# Shaping a minibinder for a SnoaL-like protein

The binder covers a patch of loops, flanked by a helix and a strand, on a SnoaL-like protein from Paenibacillaceae. An 88-residue minibinder, it meets this surface through helix 2, the loop just before it, and helix 5.

Target sequence: MAEDNTRYEQVKMVCGEDCGNAPKKEFLRAFNAAFVCNDIDFIHEKTIEDIHWNIIGRNTLQGKDQVFGMLRKLMDKTPTELIISNIITHGYSGSLNGILNLENNMSYAFCNIFRFNSSLNKTKIKEITSYIIDISK

Starting binder: GDITKEEFFNILESLGITDVYKAEDVREFLEGMADKNGLITEKQYRFVLYGPAHPSLKEVAEIFPNVKPKDLPQYREFIEDLGPDIHQ

Predicted starting complex, target first:
Amino acid sequence: MAEDNTRYEQVKMVCGEDCGNAPKKEFLRAFNAAFVCNDIDFIHEKTIEDIHWNIIGRNTLQGKDQVFGMLRKLMDKTPTELIISNIITHGYSGSLNGILNLENNMSYAFCNIFRFNSSLNKTKIKEITSYIIDISK
Amino acid sequence: GDITKEEFFNILESLGITDVYKAEDVREFLEGMADKNGLITEKQYRFVLYGPAHPSLKEVAEIFPNVKPKDLPQYREFIEDLGPDIHQ
Repeated sequence: MAEDNTRYEQVKMVCGEDCGNAPKKEFLRAFNAAFVCNDIDFIHEKTIEDIHWNIIGRNTLQGKDQVFGMLRKLMDKTPTELIISNIITHGYSGSLNGILNLENNMSYAFCNIFRFNSSLNKTKIKEITSYIIDISK
Repeated sequence: GDITKEEFFNILESLGITDVYKAEDVREFLEGMADKNGLITEKQYRFVLYGPAHPSLKEVAEIFPNVKPKDLPQYREFIEDLGPDIHQ
């Protein structure tokens, strides 16, 4: 019970020099941190109902039920550190790459490509394309 | 001279902005830039088209006094997104 809540409180967040100098970049940083921290309410609020998530070479997911189901499966292992290297945004597109470190020396390098539904105050994610590479030693 | 927000929209559309942003989002940005009479000054539209590719929030605030302070980062972001897509 208590361990489930505390497993996310100690996740180290590291971000490169260009991580917060624009609204869409700040949004993507927060969105990816929410995945790692299992902030389901934030993710639900910031995605459209028919969100599409293509995990290249693994899964294609459609709609919130499938996306949240996969998120729960991917975060079954306890994350220890999220390193964000780059955030690039232009128009309705953004990308964020980095490394996710987990318990038991598991590591993944990742790049997520995002599509937004709007550039204004009601911005939500409508599409995610993920490239995930196991770099564990 | 000053131009209407509709005239500026047509200029931006002819330069390909609708390849980057939806027309309704562009119109909303222009609505916030224009004064109460729907006009955008020459200094303002020249700043968007020919000004710094990466303006400071202070520069954006000075050029667009009608934009609410909380919205200035979004306007800076809009201007930055136009840089690669606008022919000089």

Every structure and outcome here is computed, not measured. Each step makes one or more binder mutations in the current lead, the best design so far.

## Helix 5 and the loop into helix 2

Step 1. Is the p.Ala23Pro/p.Val26Ile/p.Gln74Glu variant predicted to bind more tightly than the starting design? Binder Ala23 and Val26 make no steady target contact; Gln74 rests against target Pro23 and hydrogen-bonds to Asn121.

Prediction: No, about as tightly, so the starting design stays. Glu74 lies against target Pro23 and Leu120 without the hydrogen bond. Contacts gained at target Ser119 may offset bonds lost at Lys24.

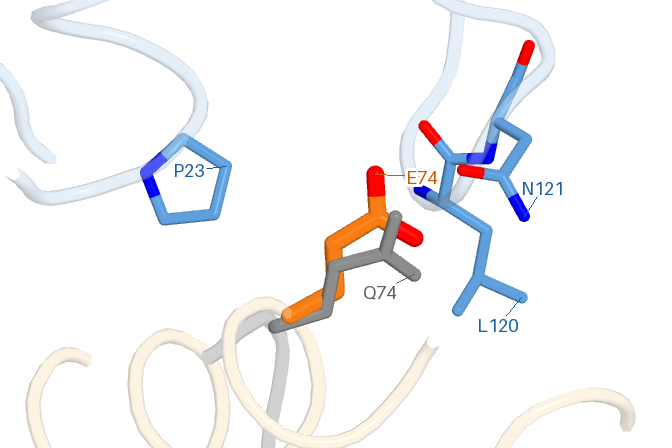
The p.Gln74Glu site near target Pro23, Leu120 and Asn121, with the old side chain gray, the new one orange and target residues blue. The close-ups each come from a single predicted structure, whose polar contacts are dashed; only those that persist from model to model count as bonds in the text.

Step 2. How is predicted binding affected by p.Asp81Asn? Binder Asp81 forms a salt bridge with target Lys24, contacts His90 and hydrogen-bonds to the Gly91 backbone.

Prediction: Very negatively, and the mutation is dropped. The variant cannot be placed reliably on the target. Asparagine is similar in size but neutral, which suggests that the charge matters.

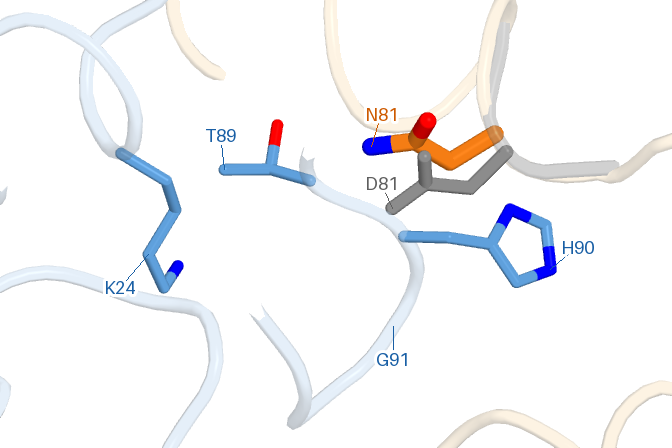
Mutation p.Asp81Asn beside target Lys24, Thr89, His90 and Gly91.

Step 3. True or false: the p.Phe64Leu/p.Gln74Glu/p.Pro84Ala variant and the current lead bind about equally in the model? Binder Phe64 has no steady target contact, Gln74 meets target Pro23 and Asn121, and Pro84 grazes target His90.

Prediction: False; the variant is expected to bind far better and becomes the current lead. The new side chains hardly reach the target, but binder Asp25 gains hydrogen bonds to target Ser118 and Ser119, and binder Tyr75 settles against target Leu120. Binder Val20 and Tyr21 lose some contacts. The benefit may be indirect, and no single mutation can be credited.

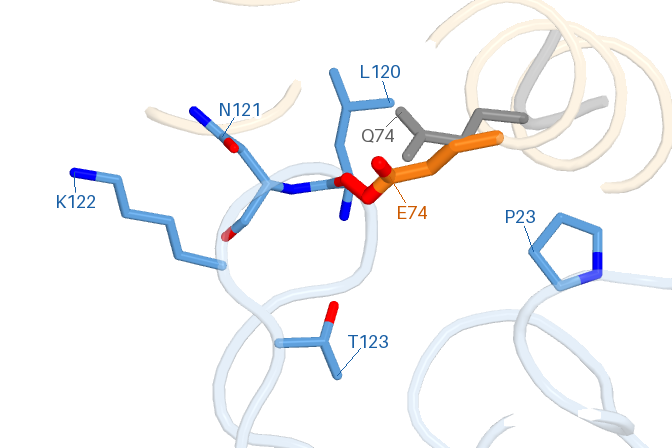
Mutation p.Gln74Glu among target Pro23, Leu120, Asn121, Lys122 and Thr123.

Step 4. Plainly, does p.Tyr21Gln help or harm predicted binding? Tyr21, in the binder's loop, lies against target Tyr92.

Prediction: It harms it greatly and is discarded. Gln21 still touches target Tyr92, but the binder shifts, and its Lys22 loses hydrogen bonds to target Tyr92 and Asn117. The aromatic ring probably helps position this loop.

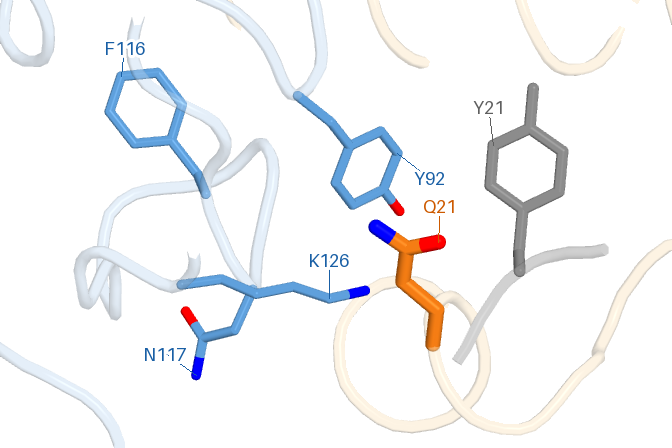
Mutation p.Tyr21Gln near target Tyr92 and Asn117, with the old binder laid onto the new pose.

## Helix 2 and the neighbouring face of helix 5

Step 5. Up, down or flat: predicted binding after p.Ala23Pro alone? Ala23, in binder helix 2, has no lasting contact with the target.

Prediction: Flat, and the current lead stands. The proline makes no steady contact either. Proline is often tolerated near the start of a helix, which may apply here.

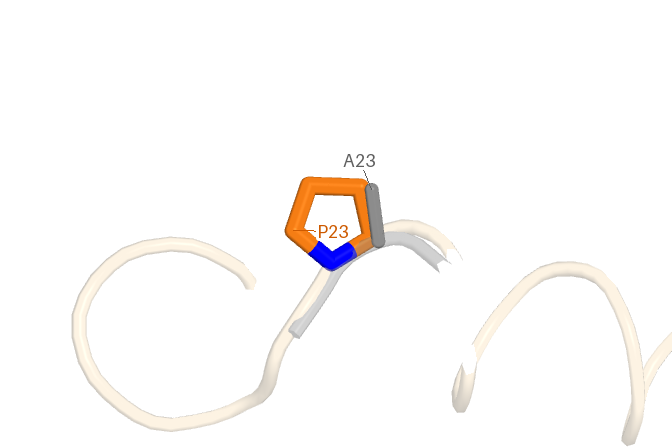
Mutation p.Ala23Pro, with no target residue close enough to draw.

Step 6. Is the p.Tyr21Gln/p.Asp25Phe/p.Glu77Leu variant expected to bind more tightly than the current lead? Binder Tyr21 touches target Tyr92, and Asp25 hydrogen-bonds to target Tyr92, Ser118 and Ser119. Binder Glu77 lies along target Ala22, Pro23 and Lys24, forming a salt bridge with the lysine.

Prediction: No, far less tightly, and the set is rejected. No dependable bound arrangement emerges. Hydrophobic side chains cannot reproduce the acids' polar bonds, but their share of the loss is unclear because p.Tyr21Gln is costly by itself.

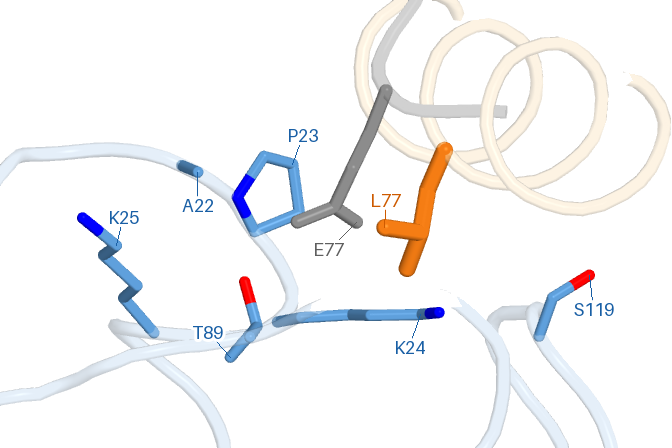
Mutation p.Glu77Leu near target Ala22, Pro23, Lys24 and Thr89.

Step 7. How does p.Val26Ile affect modelled binding? Val26 sits in binder helix 2 without steadily touching the target.

Prediction: Positively, and this variant becomes the current lead. Ile26 also stays off the target, so the contacts do not explain the gain. Its extra carbon might improve packing within the binder, although no net benefit appears in the combination tried in step 1.

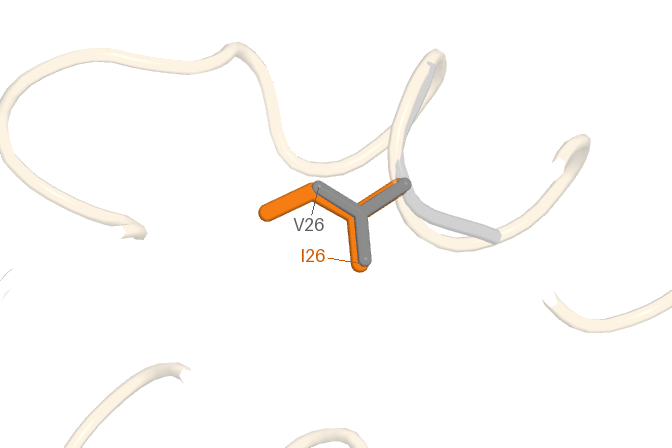
Mutation p.Val26Ile, too far from the target for any of its residues to appear.

Step 8. True or false: p.Tyr75Leu/p.Asp81Met/p.Ala84Ser leaves predicted binding about the same? Binder Tyr75 leans on target Leu120 and hydrogen-bonds to Asn121. Binder Asp81 engages target Lys24, His90 and Gly91, while Ala84 just brushes that histidine.

Prediction: False; computed binding is far worse, and none is kept. The model finds no reliable placement. Losing the acid at binder position 81 is a plausible cause, given step 2, but the other mutations may contribute.

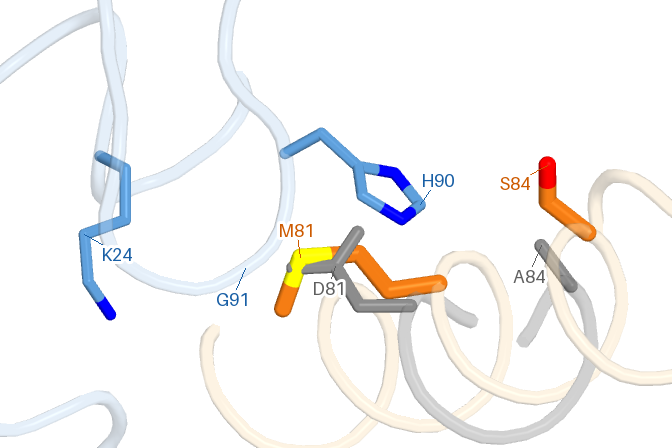
Mutations p.Asp81Met/p.Ala84Ser beside target Lys24, His90 and Gly91.

Step 9. Does p.Asp25Ser/p.Arg76Lys help or harm expected binding? Binder Asp25 hydrogen-bonds to target Tyr92, Ser118 and the Ser119 backbone. Binder Arg76 has no steady target partner in the current lead.

Prediction: It harms it severely, and both mutations are dropped. The bound position becomes uncertain. Serine probably cannot replace a carboxylate that reaches farther and accepts several hydrogen bonds, though neither mutation is tested alone.

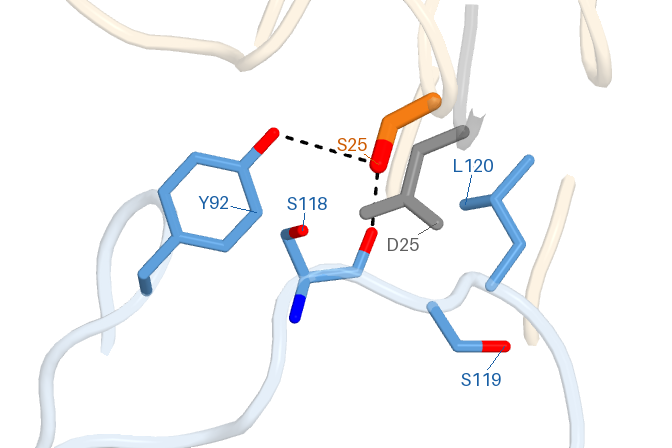
Mutation p.Asp25Ser facing target Tyr92, Ser118, Ser119 and Leu120.

## Tyrosines facing the target's loops

Step 10. Does predicted binding go up, go down or stay flat after p.Tyr21Leu? The ring of binder Tyr21 rests on target Tyr92.

Prediction: Sharply down, so tyrosine stays. Leu21 keeps that contact, but binder Glu77 loses its salt bridge to target Lys24, and binder Asp85 no longer presses against target His90. With glutamine and leucine both faring poorly, the position seems to need tyrosine's size or shape.

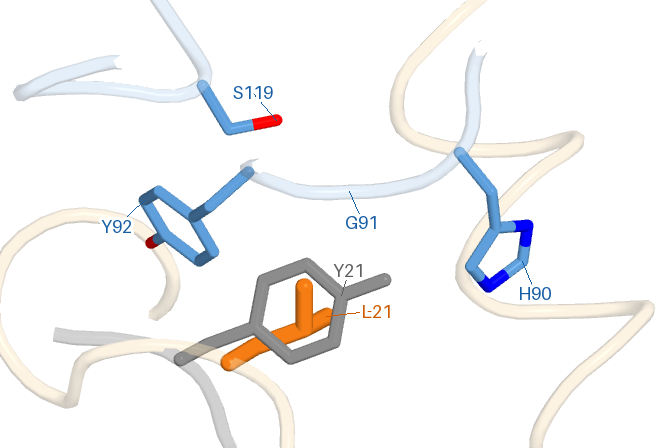
Mutation p.Tyr21Leu near target His90, Gly91, Tyr92 and Ser119.

Step 11. Does the p.Tyr75Trp variant bind more tightly than the current lead in the model? Tyr75, on binder helix 5, contacts target Leu120 and hydrogen-bonds to Asn121.

Prediction: No, less tightly, and it is set aside. Trp75 still meets target Leu120 but loses the hydrogen bond, and the salt bridge from binder Glu77 also disappears. The larger ring, lacking a hydroxyl, may disturb the surrounding polar contacts.

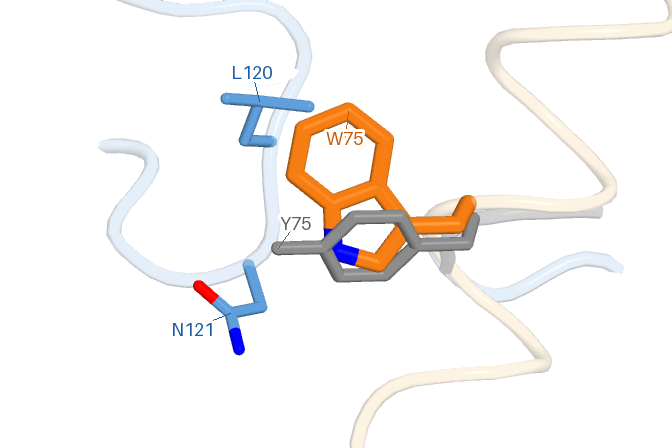
Mutation p.Tyr75Trp beside target Leu120 and Asn121.

## Acids around target His90 and Leu120

Step 12. How is computed binding affected by p.Asp81Gln? Binder Asp81 pairs with the charge of target Lys24, touches His90 and hydrogen-bonds to the Gly91 backbone.

Prediction: Very negatively; aspartate is retained. Gln81 preserves the contacts with target His90 and Gly91 but lacks the salt bridge. Together with the asparagine result, this points to negative charge as the important feature.

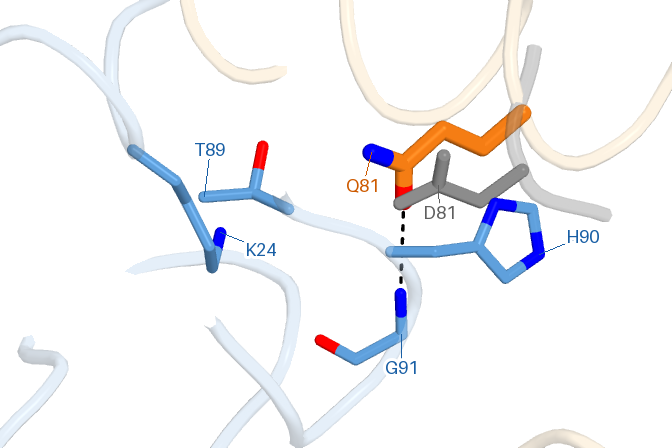
Mutation p.Asp81Gln with target Lys24, Thr89, His90 and Gly91.

Step 13. True or false: the p.Glu28Asp/p.Asp85Gln variant roughly matches the current lead in predicted binding? Glu28, on binder helix 2, touches target Leu120 and hydrogen-bonds to Asn121. Asp85, on helix 5, sits against target His90 and hydrogen-bonds to it.

Prediction: False; the variant is expected to bind far worse and is discarded. Asp28 only skims its partners, and Gln85 has no steady target contact. Shorter reach at one position, lost charge at the other, or both could be responsible.

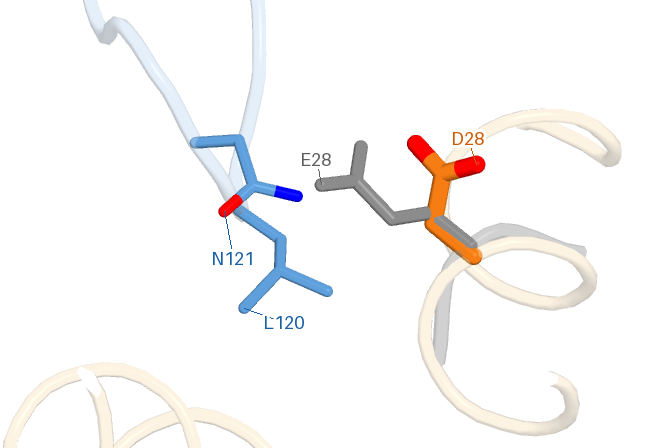
Mutation p.Glu28Asp near target Leu120 and Asn121.

Step 14. Put simply, does p.Asp85Tyr help or harm modelled binding? Binder Asp85 holds target His90 through packing and a hydrogen bond.

Prediction: It harms it greatly and is not kept. Tyr85 makes only glancing contact with the histidine. A compact hydrogen-bond acceptor appears to suit this spot better than a bulky ring.

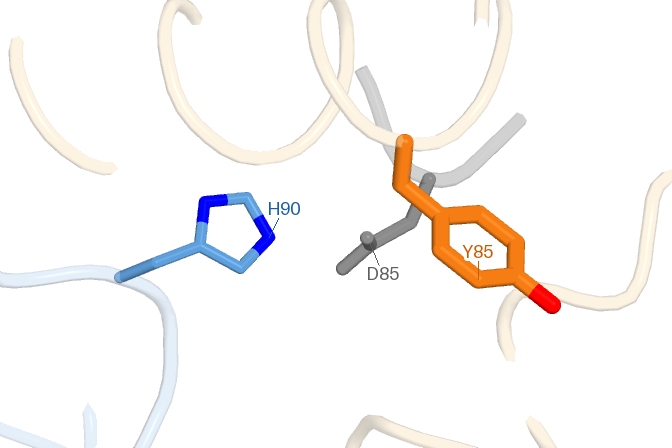
Mutation p.Asp85Tyr next to target His90.

Step 15. Up, down or flat: expected binding after p.Glu28Met/p.Asp81Leu? Binder Glu28 meets target Leu120 and Asn121, while binder Asp81 links to target Lys24, His90 and Gly91.

Prediction: Far down, leaving the current lead unchanged. No trustworthy complex emerges. Leucine cannot form a salt bridge, so the result fits the other replacements of Asp81; the methionine's effect cannot be separated.

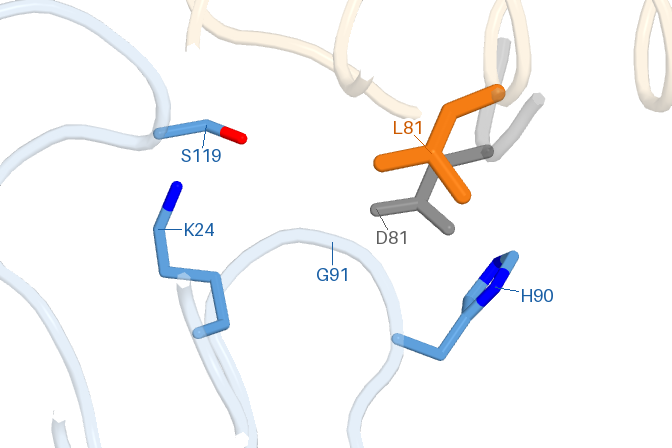
Mutation p.Asp81Leu among target Lys24, His90, Gly91 and Ser119.

Step 16. Is the p.Glu28Asp/p.Phe78Ile/p.Asp85Glu variant predicted to bind more tightly than the current lead? On the binder, Glu28 contacts target Leu120 and Asn121, Phe78 covers target Ser119 and Leu120, and Asp85 bonds to target His90.

Prediction: No, much less tightly, and all are dropped. Glu85 keeps the histidine contacts, but Asp28 scarcely reaches target Leu120, and Ile78 loses target Ser119. Binder Asp25 also loses its bond to target Ser118. The two smaller side chains may leave this target loop poorly supported, though neither is isolated.

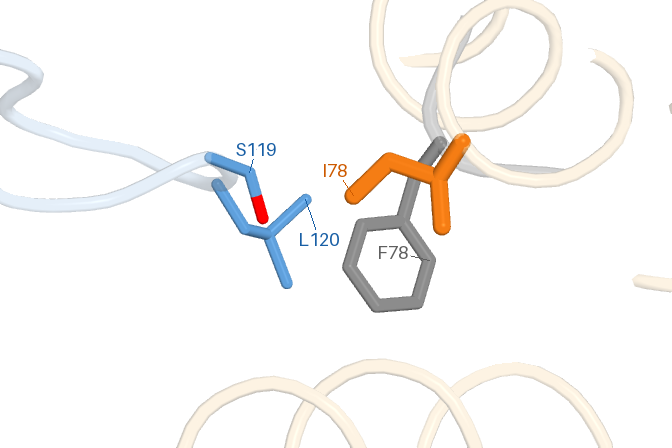
Mutation p.Phe78Ile beside target Ser119 and Leu120.

## The target helix around Pro23 and Lys24

Step 17. How does p.Lys70Glu/p.Glu74Trp affect predicted binding? On binder helix 5, Lys70 makes no steady target contact, and Glu74 rests on target Pro23.

Prediction: Positively, and the pair is carried into the current lead. Trp74 spreads across target Pro23, Lys24, Phe27, Leu120, Asn121 and Thr123, while Glu70 stays off the target. Target Asn121 now hydrogen-bonds to binder Asp71 and loses its bond to binder Glu28. The broad indole ring plausibly fills space between the target's helix and loop, but the gain belongs to the pair.

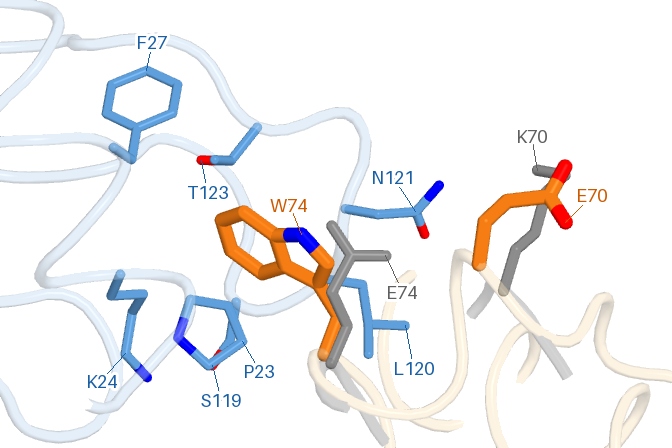
Mutations p.Lys70Glu/p.Glu74Trp with target Pro23, Lys24, Phe27, Leu120, Asn121 and Thr123.

Step 18. True or false: the p.Glu77Lys variant and the current lead are expected to bind about equally? Binder Glu77 touches target Pro23, forms a salt bridge with Lys24, and hydrogen-bonds to Thr89 and the Lys24 backbone.

Prediction: False; modelled binding is far worse, so glutamate stays. Lys77 still touches target Lys24 and bonds to the Thr89 backbone, but the salt bridge is gone. Placing one positive charge beside another probably turns attraction into repulsion.

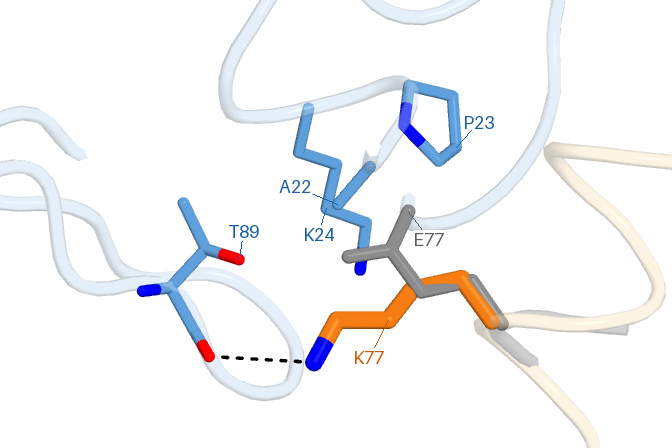
Mutation p.Glu77Lys near target Ala22, Pro23, Lys24 and Thr89.

## The whole interface

The best design overall comes from step 17 and is predicted to bind far better than the start. It carries p.Val26Ile/p.Phe64Leu/p.Lys70Glu/p.Gln74Trp/p.Pro84Ala.

Final binder: GDITKEEFFNILESLGITDVYKAEDIREFLEGMADKNGLITEKQYRFVLYGPAHPSLKEVAEILPNVKPEDLPWYREFIEDLGADIHQ

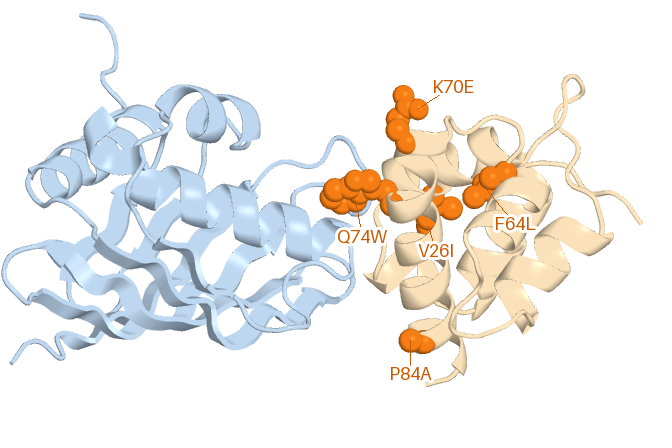
The final complex, with the target pale blue, the binder pale orange and side chains that differ from the start as orange spheres.

The predictions favor a row of acids on binder helix 5: Glu77 and Asp81 paired with target Lys24, and Asp85 hydrogen-bonded to target His90. On helix 2, they favor Asp25 facing target Tyr92, Ser118 and Ser119, and the long Glu28 reaching target Leu120, although both are changed only in combinations.

They also favor aromatic packing. Binder Tyr21 lies on target Tyr92, beside the hydrogen bonds of binder Lys22, while binder Trp74, Tyr75 and Phe78 gather around target Leu120. Single mutations support both tyrosines; the evidence for Trp74 and Phe78 comes from combinations. Away from the contact surface, isoleucine is preferred to valine at binder position 26.

The changes the predictions advise against are neutralizing Asp81, reversing the charge of Glu77, replacing Asp85 with a bulky ring, enlarging Tyr75 to tryptophan, and trading the ring of Tyr21 for a smaller side chain.